Editing an antibody Fv against a winged helix-turn-helix regulator

The surface covered by this antibody Fv spans two helices of the target, the loop that joins them and a neighbouring stretch of strand. It is rich in basic side chains and belongs to a winged helix-turn-helix transcriptional regulator from Chloroflexota.

Target sequence: MTALVFDALGHPTRREILTLLRAAPMPVGAIADHFPVSRPAISKHLRILQEAGLVNVCEQGTRNIFSINPSGFLEAKGYLEQFWDQALGSFQNFAEGMSGE

Starting Fv: VH: EVQLVQSGAEVKKPGSSVKVSCKASGYTSTYYYMHWVRQAPGQGLEWIGEISTDSGKTNYNQKFKDRATLTVDKSTSTAYMELSSLRSEDTAVYYCARDTDDDYPFNQIYIWGQGTLVTVSS VL: DIQMTQSPSSVSASVGDRVTITCKASQGIDNALAWYQQKPGKSPKLLIYATGNLASGVPSRFSDSGSGTDFTLTISSLQPEDFATYFCQQDYGKERTFGGGTKVEIK

Modelled complex:
């Protein structure tokens, strides 16, 4: 679950693909136009993103249109937020300790 | 079943141009890329370029970029490859080939035309 | 562009033999490699794509392996219909390139 999402996000190309898809859904050919690699190479990244639940695919005729899956990001968001909440709590304790001196 | 049928053999003089056609039949999808590949007698395969049959967008082998022109006519399901400024080393069999439909996850060349022999001689 | 070096250029073999063909890329191409078979006077035929994916209707005696730069095609038990020329092709870059080919001949 969480491991698949973070593995998928660990590659800079996949993060750039996600940035493109935030602006608009698009087929693999349109995505590939933004990169120096072929459509087959981009398709591999899209499969990894789809298996991690970060993108959806919708069939339109014989064409597959890829889009962001917002709910796929909630797991990663929640994981990161628990660390942020922990860091804020530690900062508050430190600040309170200094003022109580 | 999908078939690619190419135009017939051509004999050309150096300095002229050739335009090879490739008609797709048996399948009505326009969402694929048509590739062009050539093979000189007794030689290996050389990729010339690809064209989207939907948008007309092209990618070329740098070697051919200034001489090759790929086009499509959606109304007739026909792709064309034009090669200008012909030389004797352009003598080859020219293939059209389509990839798998714009299928996730792999867009591989898998259906090939029968080939068109282009002979360039004085 | 990405250069593909294929070896050997030819191999002489008998029916039932195991045949191994290698292909080396000038840079990493992940698993973006395909193999084609071509018989004299015929168009190429796709055997394997994206390393490890056998095309429809291709016998299971064909397999491949590799990642990055070094790839192999194996025919586990050569059949009479397998005498042909074999090409590797990278499709990692926008500009596709083929190996020089390997002719598999009857001994």
């Amino acid at each position: 679950m969480t491991a698949l999402v973070f593995d998928a996000l660990g590659h800079p190309t996949r993060r750039e693909i996600l940035t493109l898809l935030r602006a608009a859904p698009m087929p693999v050919g349109a995505i590939a136009d933004h990169f120096p690699v072929s459509r087959p190479a981009i398709s591999k990244h899209l499969r990894i993103l789809q298996e991690a639940g970060l993108v959806n695919v919708c069939e339109q005729g014989t064409r597959n249109i890829f889009s962001i899956n917002p709910s796929g990001f909630l797991e990663a968001k929640g994981y990161l937020e628990q660390f942020w909440d922990q860091a804020l709590g530690s900062f508050q304790n430190f600040a309170e300790g200094m003022s109580g001196e | 079943e999908v078939q690619l049928v190419q135009s017939g053999a051509e004999v050309k003089k150096p300095g002229s141009s050739v335009k090879v056609s490739c008609k797709a039949s048996g399948y009505t999808s326009t969402y694929y890329y048509m590739h062009w590949v050539r093979q000189a007698p007794g030689q290996g395969l050389e990729w010339i370029g690809e064209i989207s049959t939907d948008s007309g967008k092209t990618n070329y082998n740098q070697k051919f970029k200034d001489r090759a022109t790929l086009t499509v006519d959606k109304s007739t399901s026909t792709a064309y490859m034009e090669l200008s400024s012909l030389r004797s080393e352009d003598t080859a069999v020219y293939y059209c080939a389509r990839d798998t439909d714009d299928d996730y996850p792999f867009n591989q060349i898998y259906i090939w035309g029968q080939g068109t022999l282009v002979t360039v001689s004085s | 562009d990405i250069q593909m070096t294929q070896s050997p250029s030819s191999v002489s073999a008998s029916v039932g033999d195991r045949v191994t063909i290698t292909c080396k890329a000038s840079q990493g191409i992940d698993n973006a490699l395909a193999w084609y078979q071509q018989k004299p006077g015929k168009s190429p035929k796709l055997l394997i794509y994206a390393t490890g994916n056998l095309a429809s209707g291709v016998p299971s005696r064909f397999s491949d392996s590799g990642s990055g730069t070094d790839f192999t095609l194996t025919i586990s038990s050569l059949q009479p219909e397998d005498f042909a020329t074999y090409f590797c092709q990278q499709d990692y870059g926008k500009e596709r390139t083929f190996g020089g080919g390997t002719k598999v001949e009857i001994k």

Binder residues are labelled heavy or light, and numbering runs sequentially along each chain. All structures and binding changes described here are computed predictions, and none is measured.

At the start, target Arg39 lies against heavy Tyr33 and Asn107 and forms salt bridges with heavy Glu50 and Asp99. Light CDR3 follows the target loop from Phe35 to Ser38. Heavy Asp54 pairs with target Arg63, and light Asp30 with target Lys44. Each mutant is compared with the parent sequence, meaning the best design up to that point.

The first mutant carries heavy N107D, in CDR3, and predicted affinity is about the same. Aspartate keeps the hydrogen bond to target Ser43 and adds a salt bridge to Arg39, but gives up the contact with Pro40. Elsewhere, the light chain gains contacts with target Lys44, while light Lys94 loses hydrogen bonds to the target backbone. These changes may cancel, and the edit is not kept.

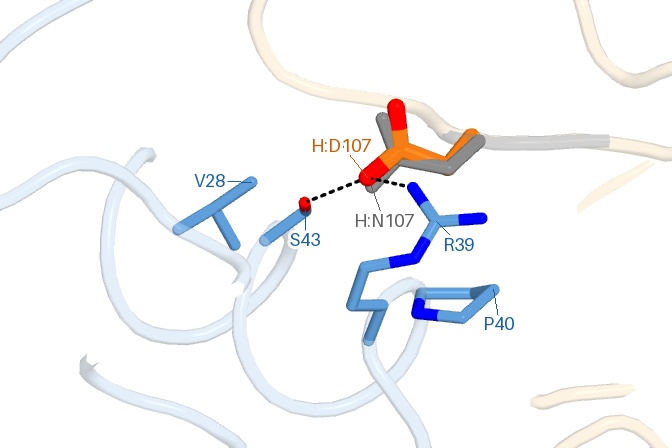
Heavy N107D, with the old side chain in gray, the new one in orange, and target Val28, Arg39, Pro40 and Ser43 in blue. These views use one predicted model apiece and draw its polar contacts as dashes; a bond that most other predictions lack is treated as absent in the text.

With heavy Y33I, in CDR1, predicted affinity falls. The tyrosine rests against target Arg39, and a flat aromatic ring generally suits arginine better than a branched aliphatic group does. That explanation is an inference, since the mutant cannot be placed reliably on the target. Tyrosine stays.

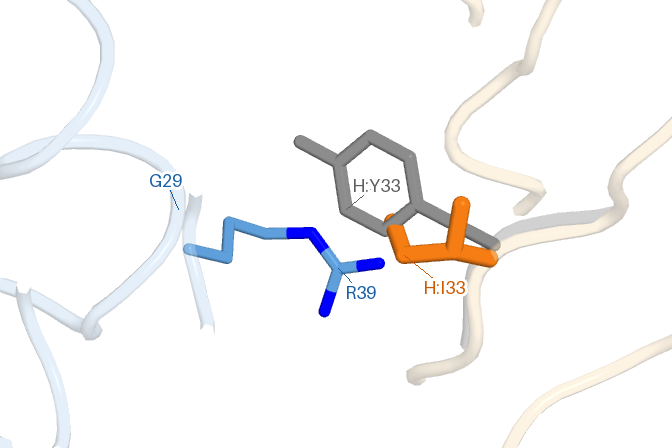
Heavy Y33I, overlaid on the pose of the parent sequence, with target Gly29 and Arg39.

Light D91N, in CDR3, makes predicted affinity rise. Both residues touch target Pro40 and hydrogen-bond to Ser38 through their own backbone, so the contacts do not explain the gain. One possibility is that a neutral amide is easier to withdraw from water than a carboxylate. This mutant becomes the parent sequence.

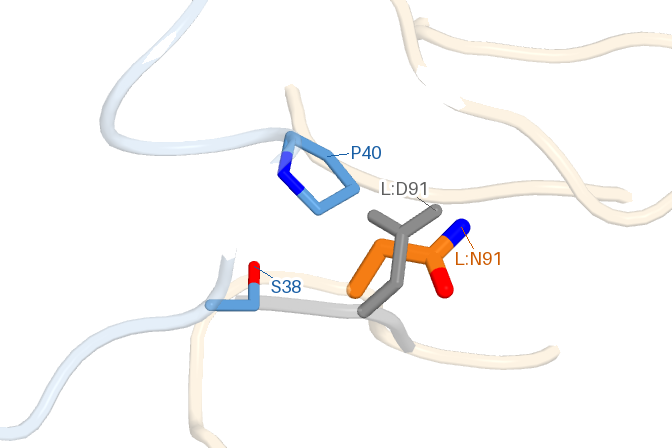
Light D91N beside target Ser38 and Pro40.

The next mutant has heavy H35D, in CDR1, and predicted affinity falls sharply. Histidine only grazes target Arg39, and with aspartate no dependable binding arrangement emerges. An acid near arginine might seem attractive, but heavy Glu50 and Asp99 already serve that role. Another could crowd like charges together, or the histidine may support the shape of the site. The edit is dropped.

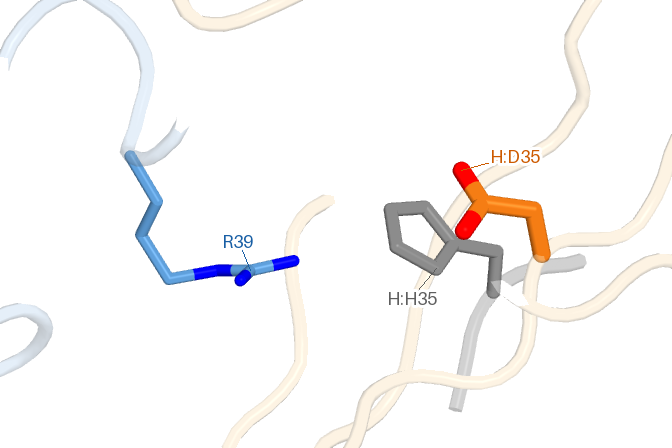
Heavy H35D with target Arg39.

Heavy Y33M brings a large fall in predicted affinity. The ring that lay against target Arg39 is gone, and the modelled complex becomes uncertain. Methionine is long and adaptable, but flexibility apparently does not replace a rigid, flat surface. The parent sequence stands.

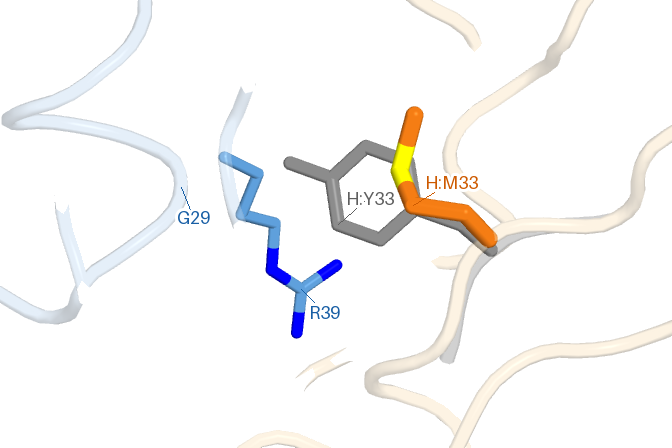
Heavy Y33M near target Gly29 and Arg39.

For heavy Y33L, predicted affinity also falls steeply, and the edit is discarded. No trustworthy structure shows where the leucine would sit. The result suggests that hydrophobic bulk alone is too little to reproduce the contact between tyrosine and target Arg39.

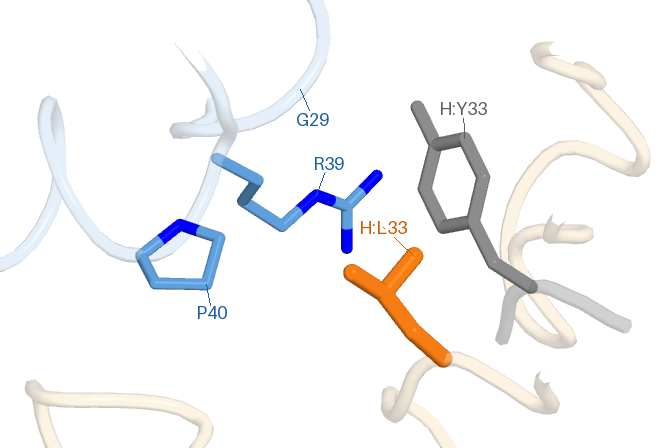
Heavy Y33L with target Gly29, Arg39 and Pro40.

At the same position, heavy Y33D makes predicted affinity fall far below that of the parent sequence. Aspartate could in principle pair with target Arg39, yet no credible complex is predicted. Aliphatic, sulfur-containing and acidic replacements all do worse, which points to the tyrosine's ring, its hydroxyl or both. It is retained.

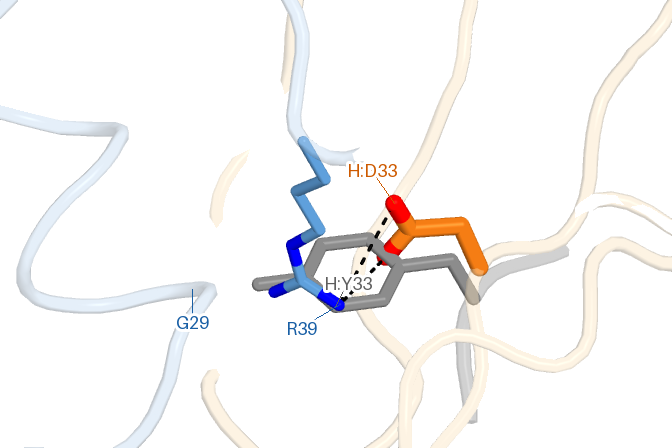
Heavy Y33D alongside target Gly29 and Arg39.

With light G93M, in CDR3, predicted affinity rises. Glycine makes only glancing contact with target Pro36 and Ser38, whereas methionine settles against the nonpolar ring of Pro36. Next door, light Lys94 gains a backbone-to-backbone hydrogen bond with target Pro36 and loses its bond to Val37. Heavy Asn107 also gains packing against target Arg39, as does light Asp30 against target Lys44. Covering the proline is a plausible source of the improvement, and the edit joins light D91N in the parent sequence.

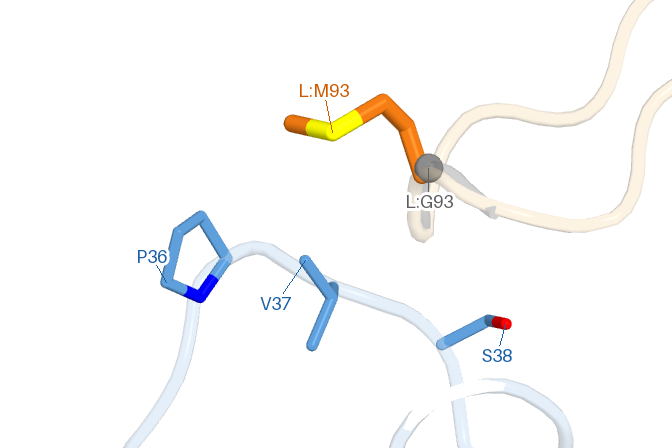
Light G93M beside target Pro36, Val37 and Ser38.

Light A32N, in CDR1, leaves predicted affinity essentially level. Alanine has no lasting contact with the target, and asparagine merely brushes Pro40 and Ala41, probably too lightly to matter. Light Lys94 regains its hydrogen bond to the backbone of target Val37 without evident benefit. Alanine stays.

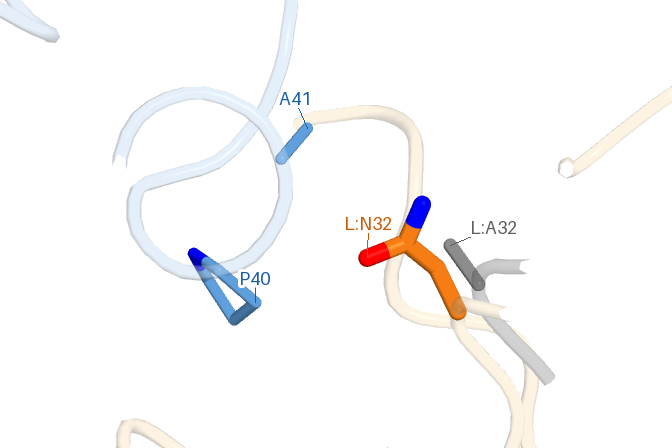
Light A32N with target Pro40 and Ala41.

The next mutant combines heavy K57Y + heavy P105H + light R96V, and predicted affinity falls sharply. In heavy CDR2, Lys57 lies against target Asp33, which the uncharged tyrosine hardly reaches. In heavy CDR3, histidine loses the faint contacts of Pro105 with target Ser43 and Arg47. In light CDR3, valine removes a positive charge close to target Arg39 but makes no stable contact of its own. Packing is also lost between heavy Tyr104 and target Arg47, and between light Asp30 and target Lys44. Any relief of repulsion seems to be outweighed, although no single edit can be blamed. None is kept.

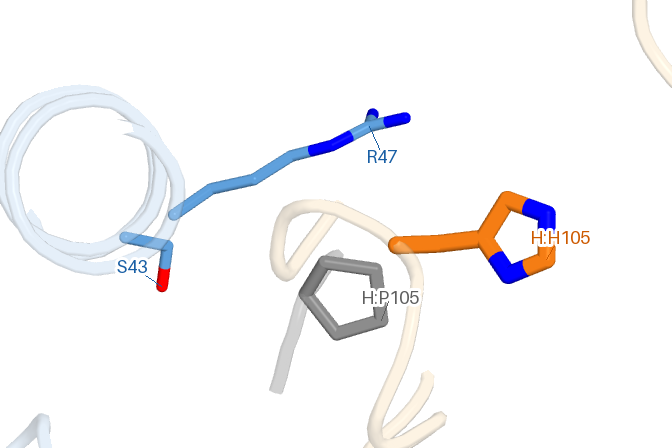
Heavy P105H with target Ser43 and Arg47.

Light K94L, in CDR3, causes a steep fall in predicted affinity. The lysine hydrogen-bonds to the backbone of target Ala32 and Phe35, pairs its own backbone with that of Pro36, and lies along Pro36 and Val37. An amino group on a long stem is well suited to the carbonyls exposed where a helix ends. Leucine has no such side-chain donor, which may be why the mutant has no reliable placement. The edit is rejected.

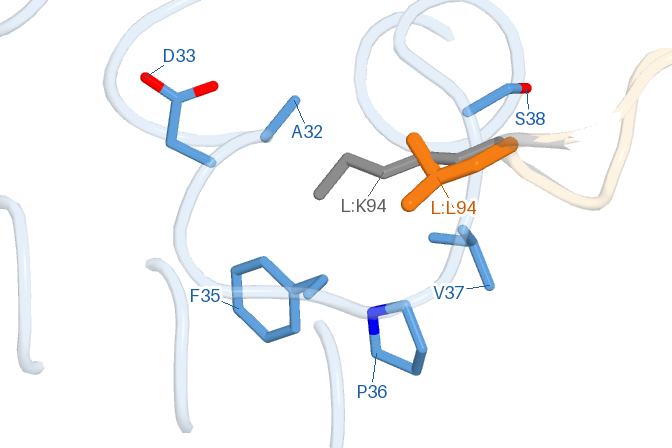
Light K94L among target Ala32, Asp33 and Phe35 through Ser38.

For heavy Y33R + heavy N107D + light K94Y, predicted affinity again falls a long way, and the new contacts cannot be assigned with confidence. The mutant replaces two side chains that touch target Arg39, together with the lysine that holds the target loop. Heavy N107D alone was neutral in an earlier background, so the other edits are likelier causes, but their effects cannot be separated. The parent sequence is unchanged.

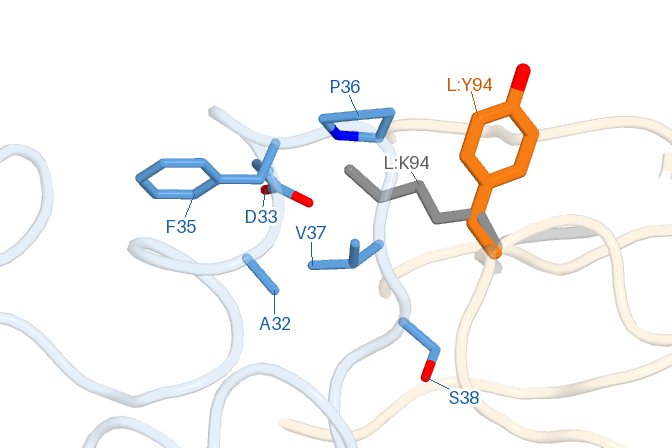
Light K94Y among target Ala32, Asp33 and Phe35 through Ser38.

With heavy D54N, in CDR2, predicted affinity falls. Aspartate forms a salt bridge with target Arg63 on the strand, while asparagine holds no consistent contact. The two side chains are nearly the same size, so charge is probably what counts, and aspartate stays. The same exchange helped at light position 91, where the acid had no salt bridge in the parent sequence to lose.

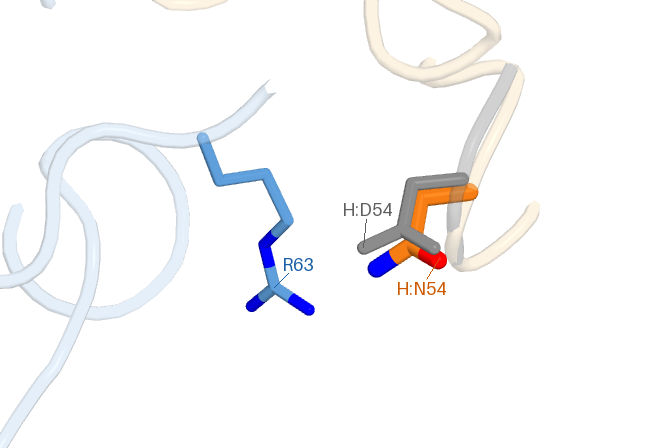
Heavy D54N with target Arg63.

Heavy D99E + D103P + F106I, all in CDR3, make predicted affinity rise. Glutamate preserves the salt bridge to target Arg39. Proline rests against target Asn64, which the aspartate scarcely met, and isoleucine gives up the phenylalanine's marginal contact with target Arg47. Light Lys94 recovers its bond to the backbone of target Val37, while heavy Tyr104 loses a hydrogen bond to target Gln50 and its packing against Phe66. The longer acid or a loop stiffened by proline could be responsible, but the gain can be credited only to the set. All three edits enter the parent sequence.

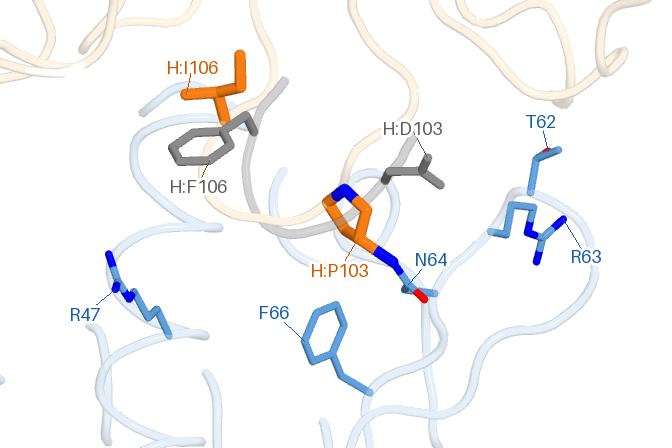
Heavy D103P + F106I with target Arg47, Thr62, Arg63, Asn64 and Phe66.

After light Y92F, in CDR3, predicted affinity holds about steady. Phenylalanine keeps the packing against target Val37 and Ala41, as well as the hydrogen bonds from its backbone to Ser38, so the hydroxyl appears dispensable here. Heavy Pro103 loses its packing against target Asn64 at no clear cost. The edit is not carried forward.

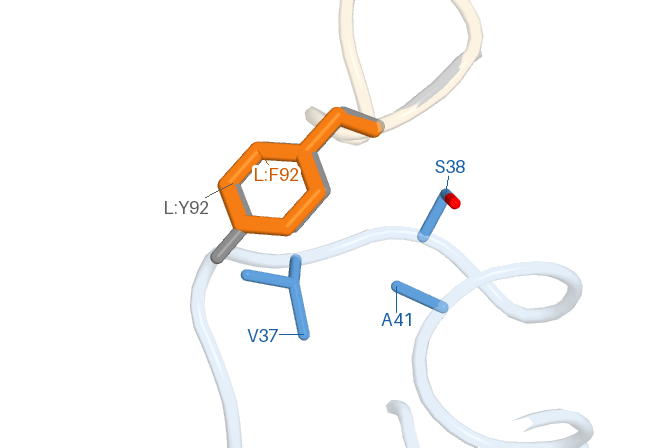
Light Y92F beside target Val37, Ser38 and Ala41.

The best design therefore carries light D91N + G93M and heavy D99E + D103P + F106I. Its predicted affinity is far above that of the starting Fv, and its interface is modelled with confidence.

Final Fv: VH: EVQLVQSGAEVKKPGSSVKVSCKASGYTSTYYYMHWVRQAPGQGLEWIGEISTDSGKTNYNQKFKDRATLTVDKSTSTAYMELSSLRSEDTAVYYCARETDDPYPINQIYIWGQGTLVTVSS VL: DIQMTQSPSSVSASVGDRVTITCKASQGIDNALAWYQQKPGKSPKLLIYATGNLASGVPSRFSDSGSGTDFTLTISSLQPEDFATYFCQQNYMKERTFGGGTKVEIK

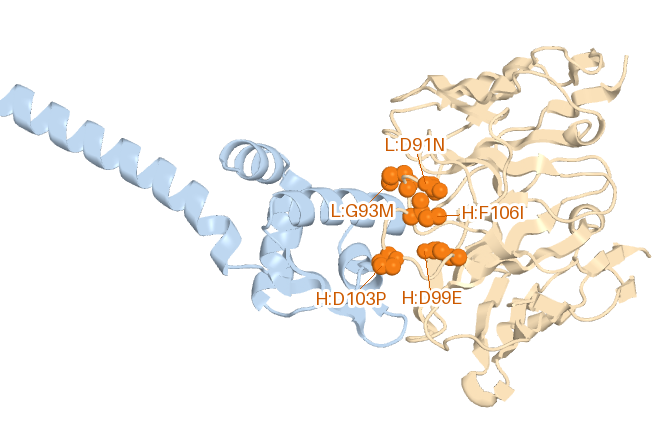
The whole final complex, with the target in pale blue, the binder in pale orange and side chains that differ from the start as orange spheres.

Against this target, the predictions favor a binder that surrounds Arg39 with tyrosine at heavy 33, acids at heavy 50 and 99, and a polar residue at heavy 107 that also bonds to target Ser43. Along the target loop, they favor neutral asparagine at light 91, an aromatic ring at light 92, methionine at light 93 to cover Pro36, and lysine at light 94 to bond to the backbone. Acids at heavy 54 and light 30 meet target Arg63 and Lys44, and heavy Glu99, Pro103 and Ile106 are best adopted together. The changes to avoid are aliphatic or acidic replacements for heavy Tyr33, aspartate in place of heavy His35, loss of light Lys94, neutralizing heavy Asp54, and the combination heavy K57Y + heavy P105H + light R96V. Although the target surface is basic, the predictions favor keeping acids that already have a partner over adding more around Arg39.